# A nanobody against the Nocardia DUF6968 domain-containing protein

A proline on a strand of the target, the DUF6968 domain-containing protein from Nocardia, offered a nonpolar surface in a site that also held helical aspartates. All structures and binding outcomes here came from computational prediction, and none was measured.

Target sequence: MTSIDLNDYGEFGDPIATRELISGETGGPVVVDIGAPRPHPAGWVCPYRITGIGSEPITRGVPGVDSMQALQDAVLIVGDVLASTGHPVTFHGGEPGLRRLSDR

Starting nanobody: QVQLVESGGGLVQAGGSLRLSCAASGITFFILATAWYRQDPGKQRALVARILYDDITKYDDSVKGRFTISRDNAKNTVHLQMNSLKPEDTAVYYCNAYLSGPGGGYWGQGTQVTVSS

Backbone model:
């Protein structure tokens, strides 16, 4: 039995959007990248990548019914993922400024 | 259409346990997140626990170490194991699911949890 693998989206590629945050633990960068949405057996997948929390990047594919949905939901999921790590981050000295599913 | 049905609530003494279940039906889009919220009288619903499609979890600080959210994808069911219950945990608990499609999020009807001292 095979299942759909949302992380099987090929190469991340050049990000289409990036937010650079500052770690409250290290003072170093925490970078959020959004990759281009692309066709996938699940419909569409928009990958995101977070670097600077822990030793390895957090990289996942976010599914959507079309490219707009996948993109919108990738940004929301990133917000929830950041909140879930518990890692303190700032954007220009303030809140990270990313919406989350829980803000709905 | 989409329905979320909670079960497993009830009355329990402090220190006891309950297991809440949320069964989803009519799902035609991918479920990106499933969560449990609580509502106290006169207040807005507050996040208790959430599990994302890739199993990343988040808990309210007041329940960390006592509650565990889990998911059974084959049955479209999410559970909240509630251990070491306190009177402060008394509330109506709601299941919430966010789908990768029109409409976004869906709510169940809620299940009452009452913890007596």
């Amino acid at each position: 039995m095979t299942s759909i693998d949302l992380n099987d989206y090929g190469e991340f590629g050049d990000p289409i959007a990036t937010r650079e945050l500052i770690s409250g633990e290290t003072g170093g960068p925490v970078v959020v990248d959004i990759g281009a949405p692309r066709p996938h057996p699940a419909g569409w997948v928009c990958p995101y990548r977070i670097t600077g929390i822990g030793s390895e990047p957090i990289t996942r594919g976010v599914p959507g019914v079309d490219s707009m949905q996948a993109l919108q939901d990738a940004v929301l999921i990133v917000g929830d993922v950041l909140a879930s790590t518990g890692h303190p981050v700032t954007f220009h000295g303030g809140e990270p400024g990313l919406r989350r599913l829980s803000d709905r | 259409q989409v329905q979320l049905v909670e079960s497993g609530g009830g009355l329990v003494q402090a220190g006891g346990s309950l297991r809440l279940s949320c069964a989803a039906s009519g799902i035609t889009f991918f479920i990106l997140a499933t969560a449990w919220y609580r509502q106290d009288p006169g207040k807005q619903r507050a996040l208790v626990a959430r599990i994302l499609y890739d199993d990343i979890t988040k808990y309210d600080d007041s329940v960390k170490g006592r509650f565990t959210i889990s998911r059974d994808n084959a049955k479209n069911t999410v559970h909240l194991q509630m251990n070491s219950l306190k009177p402060e945990d008394t509330a109506v608990y709601y299941c919430n699911a966010y789908l990768s499609g029109p409409g976004g999020g869906y709510w169940g009807q809620g299940t009452q949890v009452t913890v007596s001292s």

Numbering ran sequentially along each chain, with no antibody scheme. At the start, the binder's CDR1 loop lay against that proline, Pro63. CDR2 spanned target Arg60 to Ser84, and CDR3 reached target Asp73, Leu101 and Arg104. Each candidate carried one binder replacement and was compared with the best design so far.

## The helix face and the proline patch

The CDR2 replacement p.Leu52Trp scored far below the starting design. Leucine had rested against helical target Asp80, whereas tryptophan left no reliable binding arrangement, perhaps because the indole was too bulky.

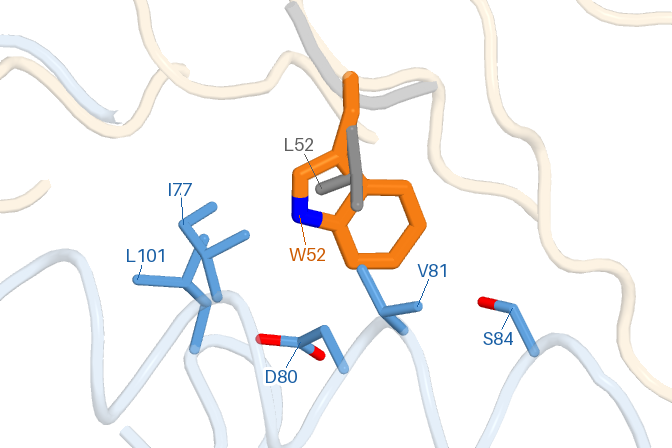
Replacement p.Leu52Trp laid onto the earlier pose, with the old side chain gray, the new one orange, and target residues including Ile77 and Asp80 blue. Dashes in these pictures mark polar contacts in a single prediction; some don't hold up in repeat predictions, and the text doesn't count them.

In CDR1, p.Phe30Asn also scored far below the start. The phenyl ring had covered target Leu6 and Pro63, and the candidate could not be placed with confidence. A small polar amide probably suited this greasy patch poorly.

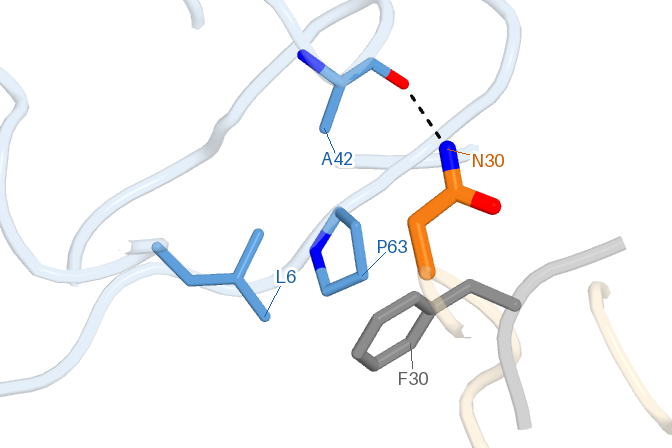
Replacement p.Phe30Asn with target Leu6, Ala42 and Pro63.

## CDR3 and the target strand

The candidate with p.Tyr98Leu in CDR3 scored far below the starting design. Tyrosine had hydrogen-bonded to target Asp73 and lain against it, Leu101 and Arg104. Leucine offered neither ring nor hydroxyl, but no dependable complex emerged to show which loss mattered.

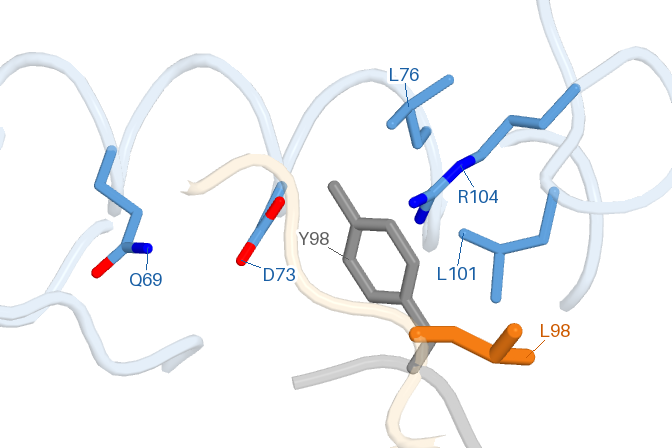
Replacement p.Tyr98Leu with target Asp73, Leu101 and Arg104.

Further along CDR3, p.Ser100Tyr scored far below the start. Serine had only grazed target Pro63, Gly64, Val65, Gln69 and Asp73. With tyrosine the binder's placement became uncertain, suggesting that light contact did not mean spare room.

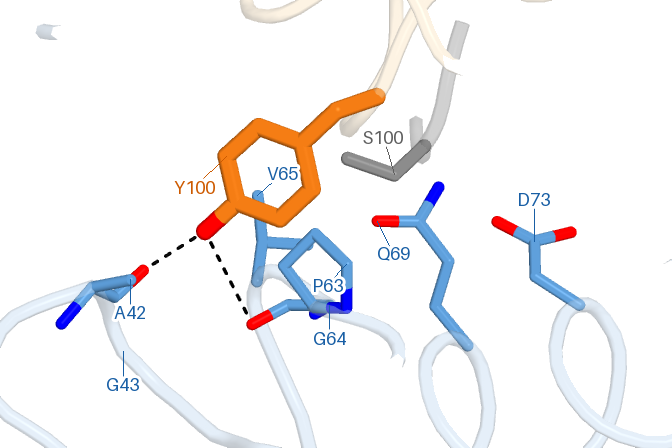
Replacement p.Ser100Tyr with target Pro63, Val65 and Gln69.

With p.Tyr53Leu in CDR2, the nanobody scored far below the start. Tyrosine had contacted target Leu6, Val62 and Ile77 and hydrogen-bonded to the Gly61 backbone. Leucine's side chain could not make that bond, which may be why no trustworthy pose was found.

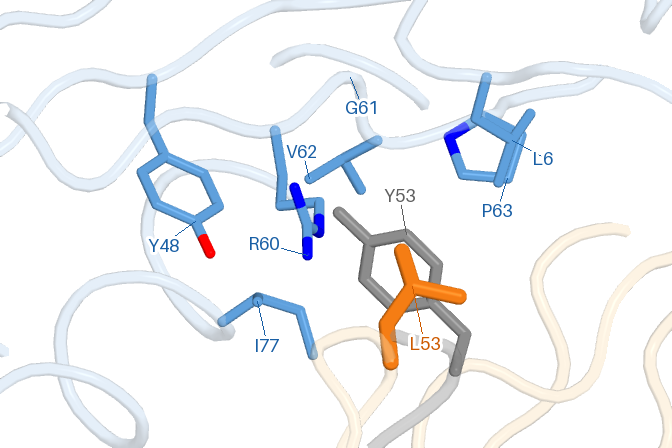
Replacement p.Tyr53Leu with target Leu6, Gly61, Val62 and Ile77.

The CDR3 replacement p.Gly105Asp scored above the start and was carried forward. Glycine had lacked a steady partner, while aspartate formed a salt bridge with Arg104 in a target loop, the likely source of the gain. Binder Tyr98 also picked up target Leu76, and binder Tyr53 lost target Ile77.

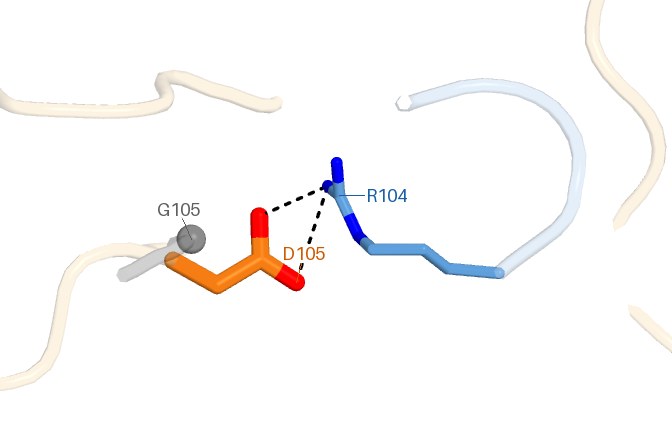
Replacement p.Gly105Asp with target Arg104.

On that background, p.Ser100Trp scored far below the best design so far. The CDR3 serine had by then formed a main-chain hydrogen bond with the backbone of target Val65. Tryptophan, like tyrosine, yielded no credible complex, so large rings probably prevented this close approach.

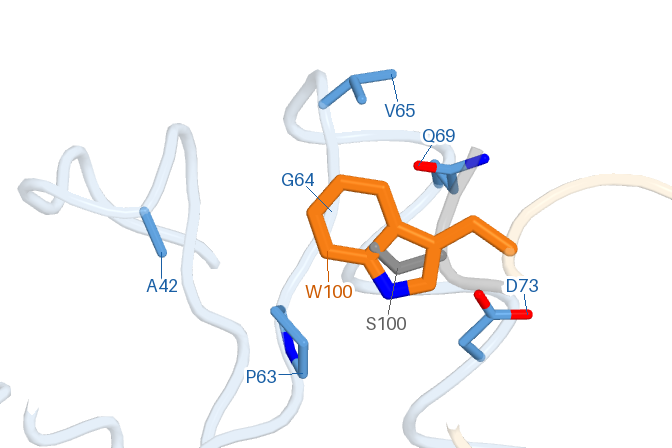
Replacement p.Ser100Trp with target Gly64, Val65 and Gln69.

## The charged partners of CDR2

The p.Arg50Tyr candidate scored about level with the best design so far and was not kept. Arginine's salt bridge to target Asp80 became a hydrogen bond, with the ring against Asp80 and Ser102, apparently an even trade. Binder Lys58 also came near the similarly charged target Arg100.

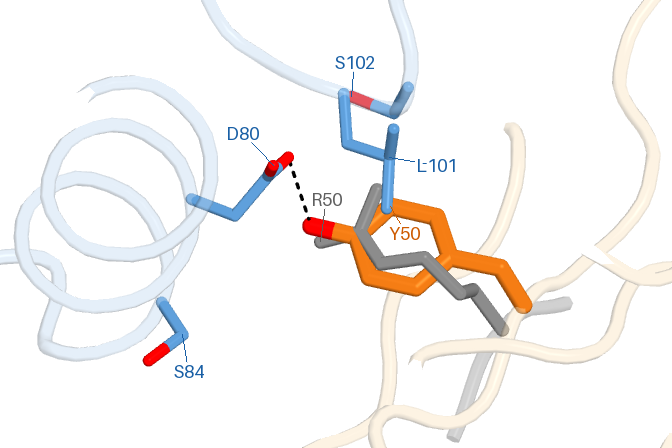
Replacement p.Arg50Tyr with target Asp80 and Ser102.

Elsewhere in CDR2, p.Asp54Tyr scored below the best design so far. Tyrosine still touched target Arg60 and added packing and a hydrogen bond with Asn7, but the salt bridge to Arg60 was gone. Binder Arg50 also lost its packing against target Asp80. The charge pair seemed worth more than the new contacts.

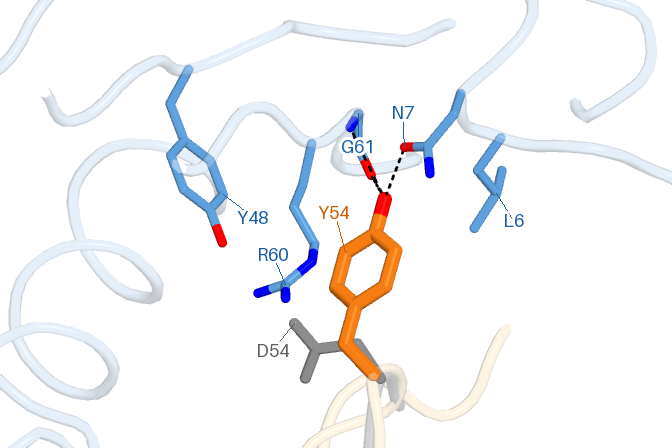
Replacement p.Asp54Tyr with target Asn7 and Arg60.

With p.Arg50Trp, the candidate scored above the best design so far, and Trp50 was retained alongside Asp105. The indole gave up the salt bridge but spread across target Asp80, Leu101 and Ser102. Binder Leu52 gained target Ile77, and binder Tyr53 gained target Pro63. Broader packing plausibly outweighed both the lost charge pair and the approach of binder Lys58 to target Arg100.

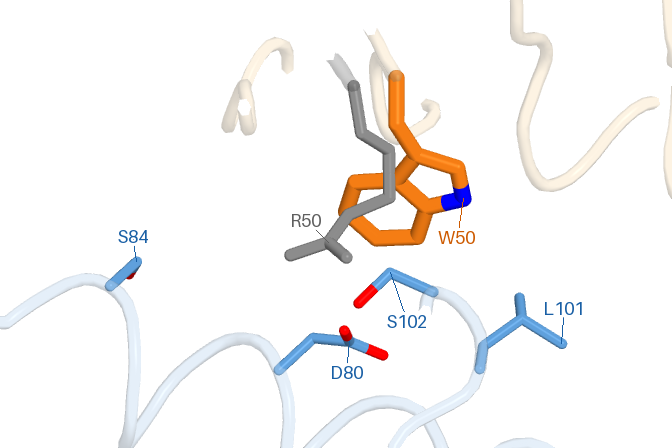
Replacement p.Arg50Trp with target Asp80, Leu101 and Ser102.

## Around target Asp73 and Leu101

The CDR1 replacement p.Leu32Val scored below the best design so far. Leucine had pressed against target Pro63 and Asp73, while valine merely brushed Pro63, Ile77 and Leu101. It seemed too short for the space, and a new backbone hydrogen bond from binder Gly101 to target Gln69 did not compensate.

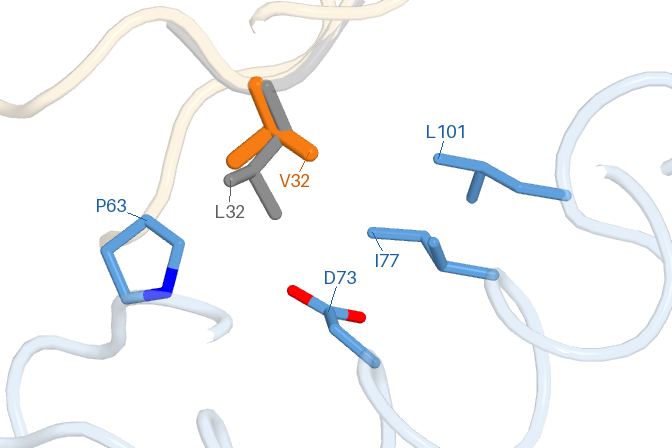
Replacement p.Leu32Val with target Pro63, Asp73 and Ile77.

In CDR3, p.Tyr98Phe scored far below the best design so far. The ring still met target Asp73, Leu101 and Arg104, but the hydrogen bond to Asp73 vanished, suggesting a role for the hydroxyl. Packing was also lost between binder Tyr53 and target Pro63, and between binder Asp54 and target Arg60.

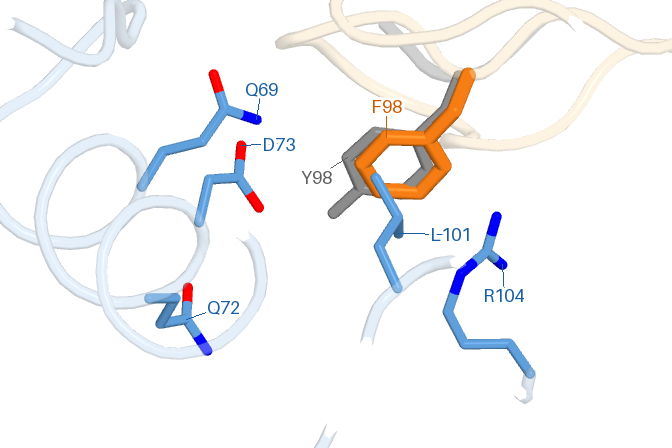
Replacement p.Tyr98Phe with target Asp73, Leu101 and Arg104.

The candidate carrying p.Trp50Thr in CDR2 scored below its parent. Where tryptophan had covered target Asp80, Leu101 and Ser102, threonine scarcely reached Ser102. This supported the idea that the position rewarded a broad side chain.

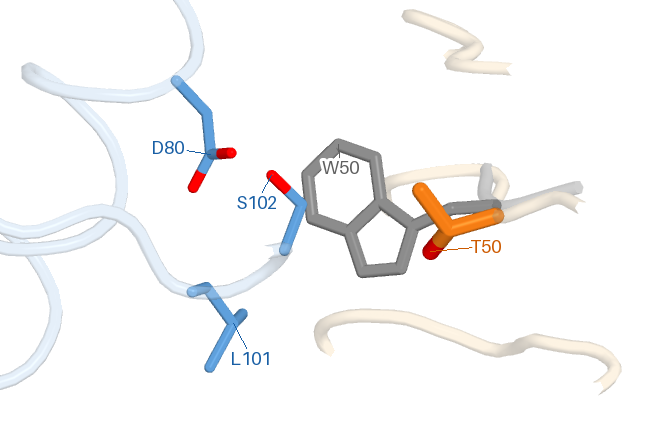
Replacement p.Trp50Thr with target Asp80, Leu101 and Ser102.

Back in CDR3, p.Tyr98Thr scored below the best design so far. Threonine lost target Asp73 and only skimmed Leu101 and Arg104. Binder Leu32 gained target Leu101, while binder Asp54 lost its packing against target Arg60. The contacts did not explain why the drop was milder than with phenylalanine.

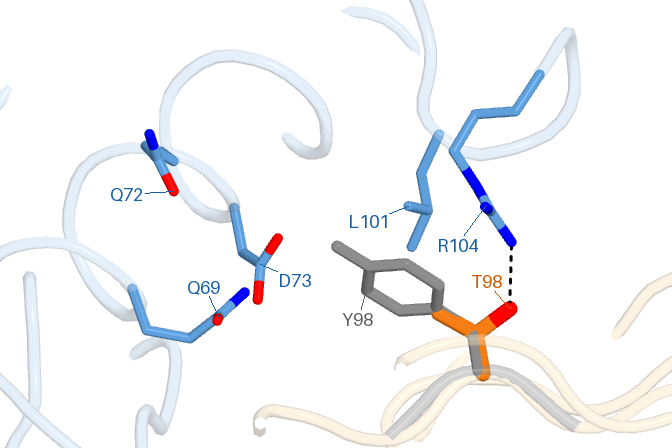
Replacement p.Tyr98Thr with target Asp73, Leu101 and Arg104.

## Target Leu6, Pro63 and Val65

With p.Phe30Leu in CDR1, the nanobody scored below the best design so far. Leucine kept target Pro63 but not Leu6, so nonpolar character without the ring's reach seemed insufficient. Binder Asp54 also lost packing against target Arg60, and binder Lys58 lost a salt bridge to target Asp103.

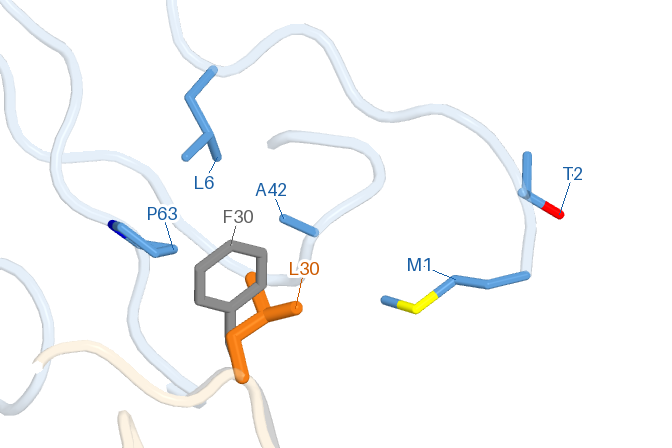
Replacement p.Phe30Leu with target Leu6 and Pro63.

The CDR2 replacement p.Tyr53Trp scored far below the best design so far. Tryptophan held target Leu6 but gave up Pro63 and the hydrogen bond to the Gly61 backbone. Taken with the leucine result, this suggested a need for tyrosine's particular shape and hydroxyl.

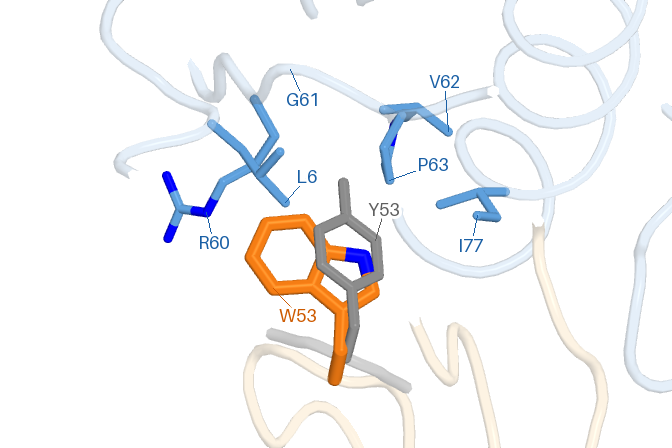
Replacement p.Tyr53Trp with target Leu6, Gly61 and Pro63.

In CDR3, p.Gly101Tyr scored about even with the best design so far and was not adopted. Glycine had hardly touched target Val65 and Gln69, whereas tyrosine settled against Val65. Binder Ser100 gained a backbone hydrogen bond to target Gln69, and binder Leu32 exchanged target Pro63 for Leu101. Binder Tyr98 lost its bond and packing with target Asp73, so either the gains offset that loss or the bond was not essential.

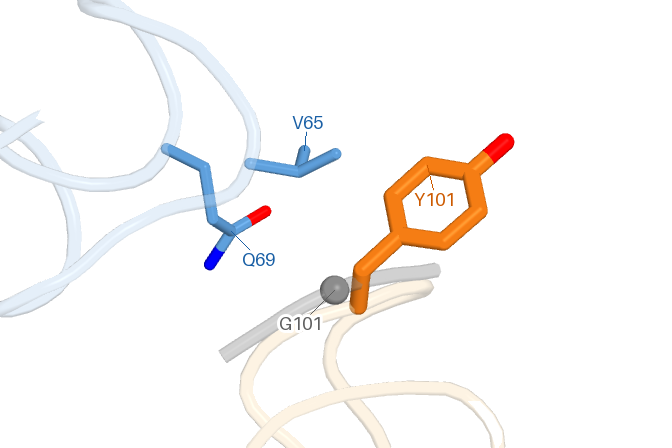
Replacement p.Gly101Tyr with target Val65 and Gln69.

## The whole interface

The best design overall carried p.Arg50Trp/p.Gly105Asp. It scored far above the start, and its interface was predicted with moderate confidence.

Final nanobody: QVQLVESGGGLVQAGGSLRLSCAASGITFFILATAWYRQDPGKQRALVAWILYDDITKYDDSVKGRFTISRDNAKNTVHLQMNSLKPEDTAVYYCNAYLSGPGGDYWGQGTQVTVSS

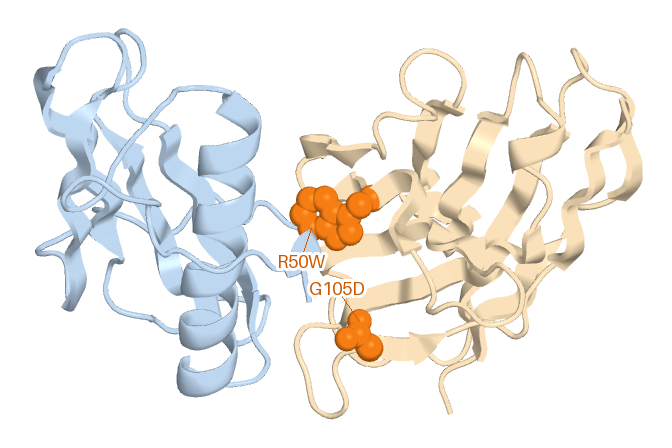
The final complex, with the target pale blue, the binder pale orange, and the side chains changed by p.Arg50Trp/p.Gly105Asp as orange spheres.

The predictions favored closely fitted aromatic side chains on the binder: Phe30 over target Leu6 and Pro63, Trp50 across target Asp80, Leu101 and Ser102, and tyrosines at 53 and 98, within hydrogen-bonding reach of the target's Gly61 backbone and Asp73, respectively. They also favored leucines at binder positions 32 and 52, and aspartates at 54 and 105 opposite target Arg60 and Arg104.

In the binder, the predictions argued against large rings at 52 and 100, smaller side chains at 30, 32 and 50, and loss of the acid at 54. They also disfavored exchanging Tyr53 or Tyr98, even for the aromatic alternatives tried.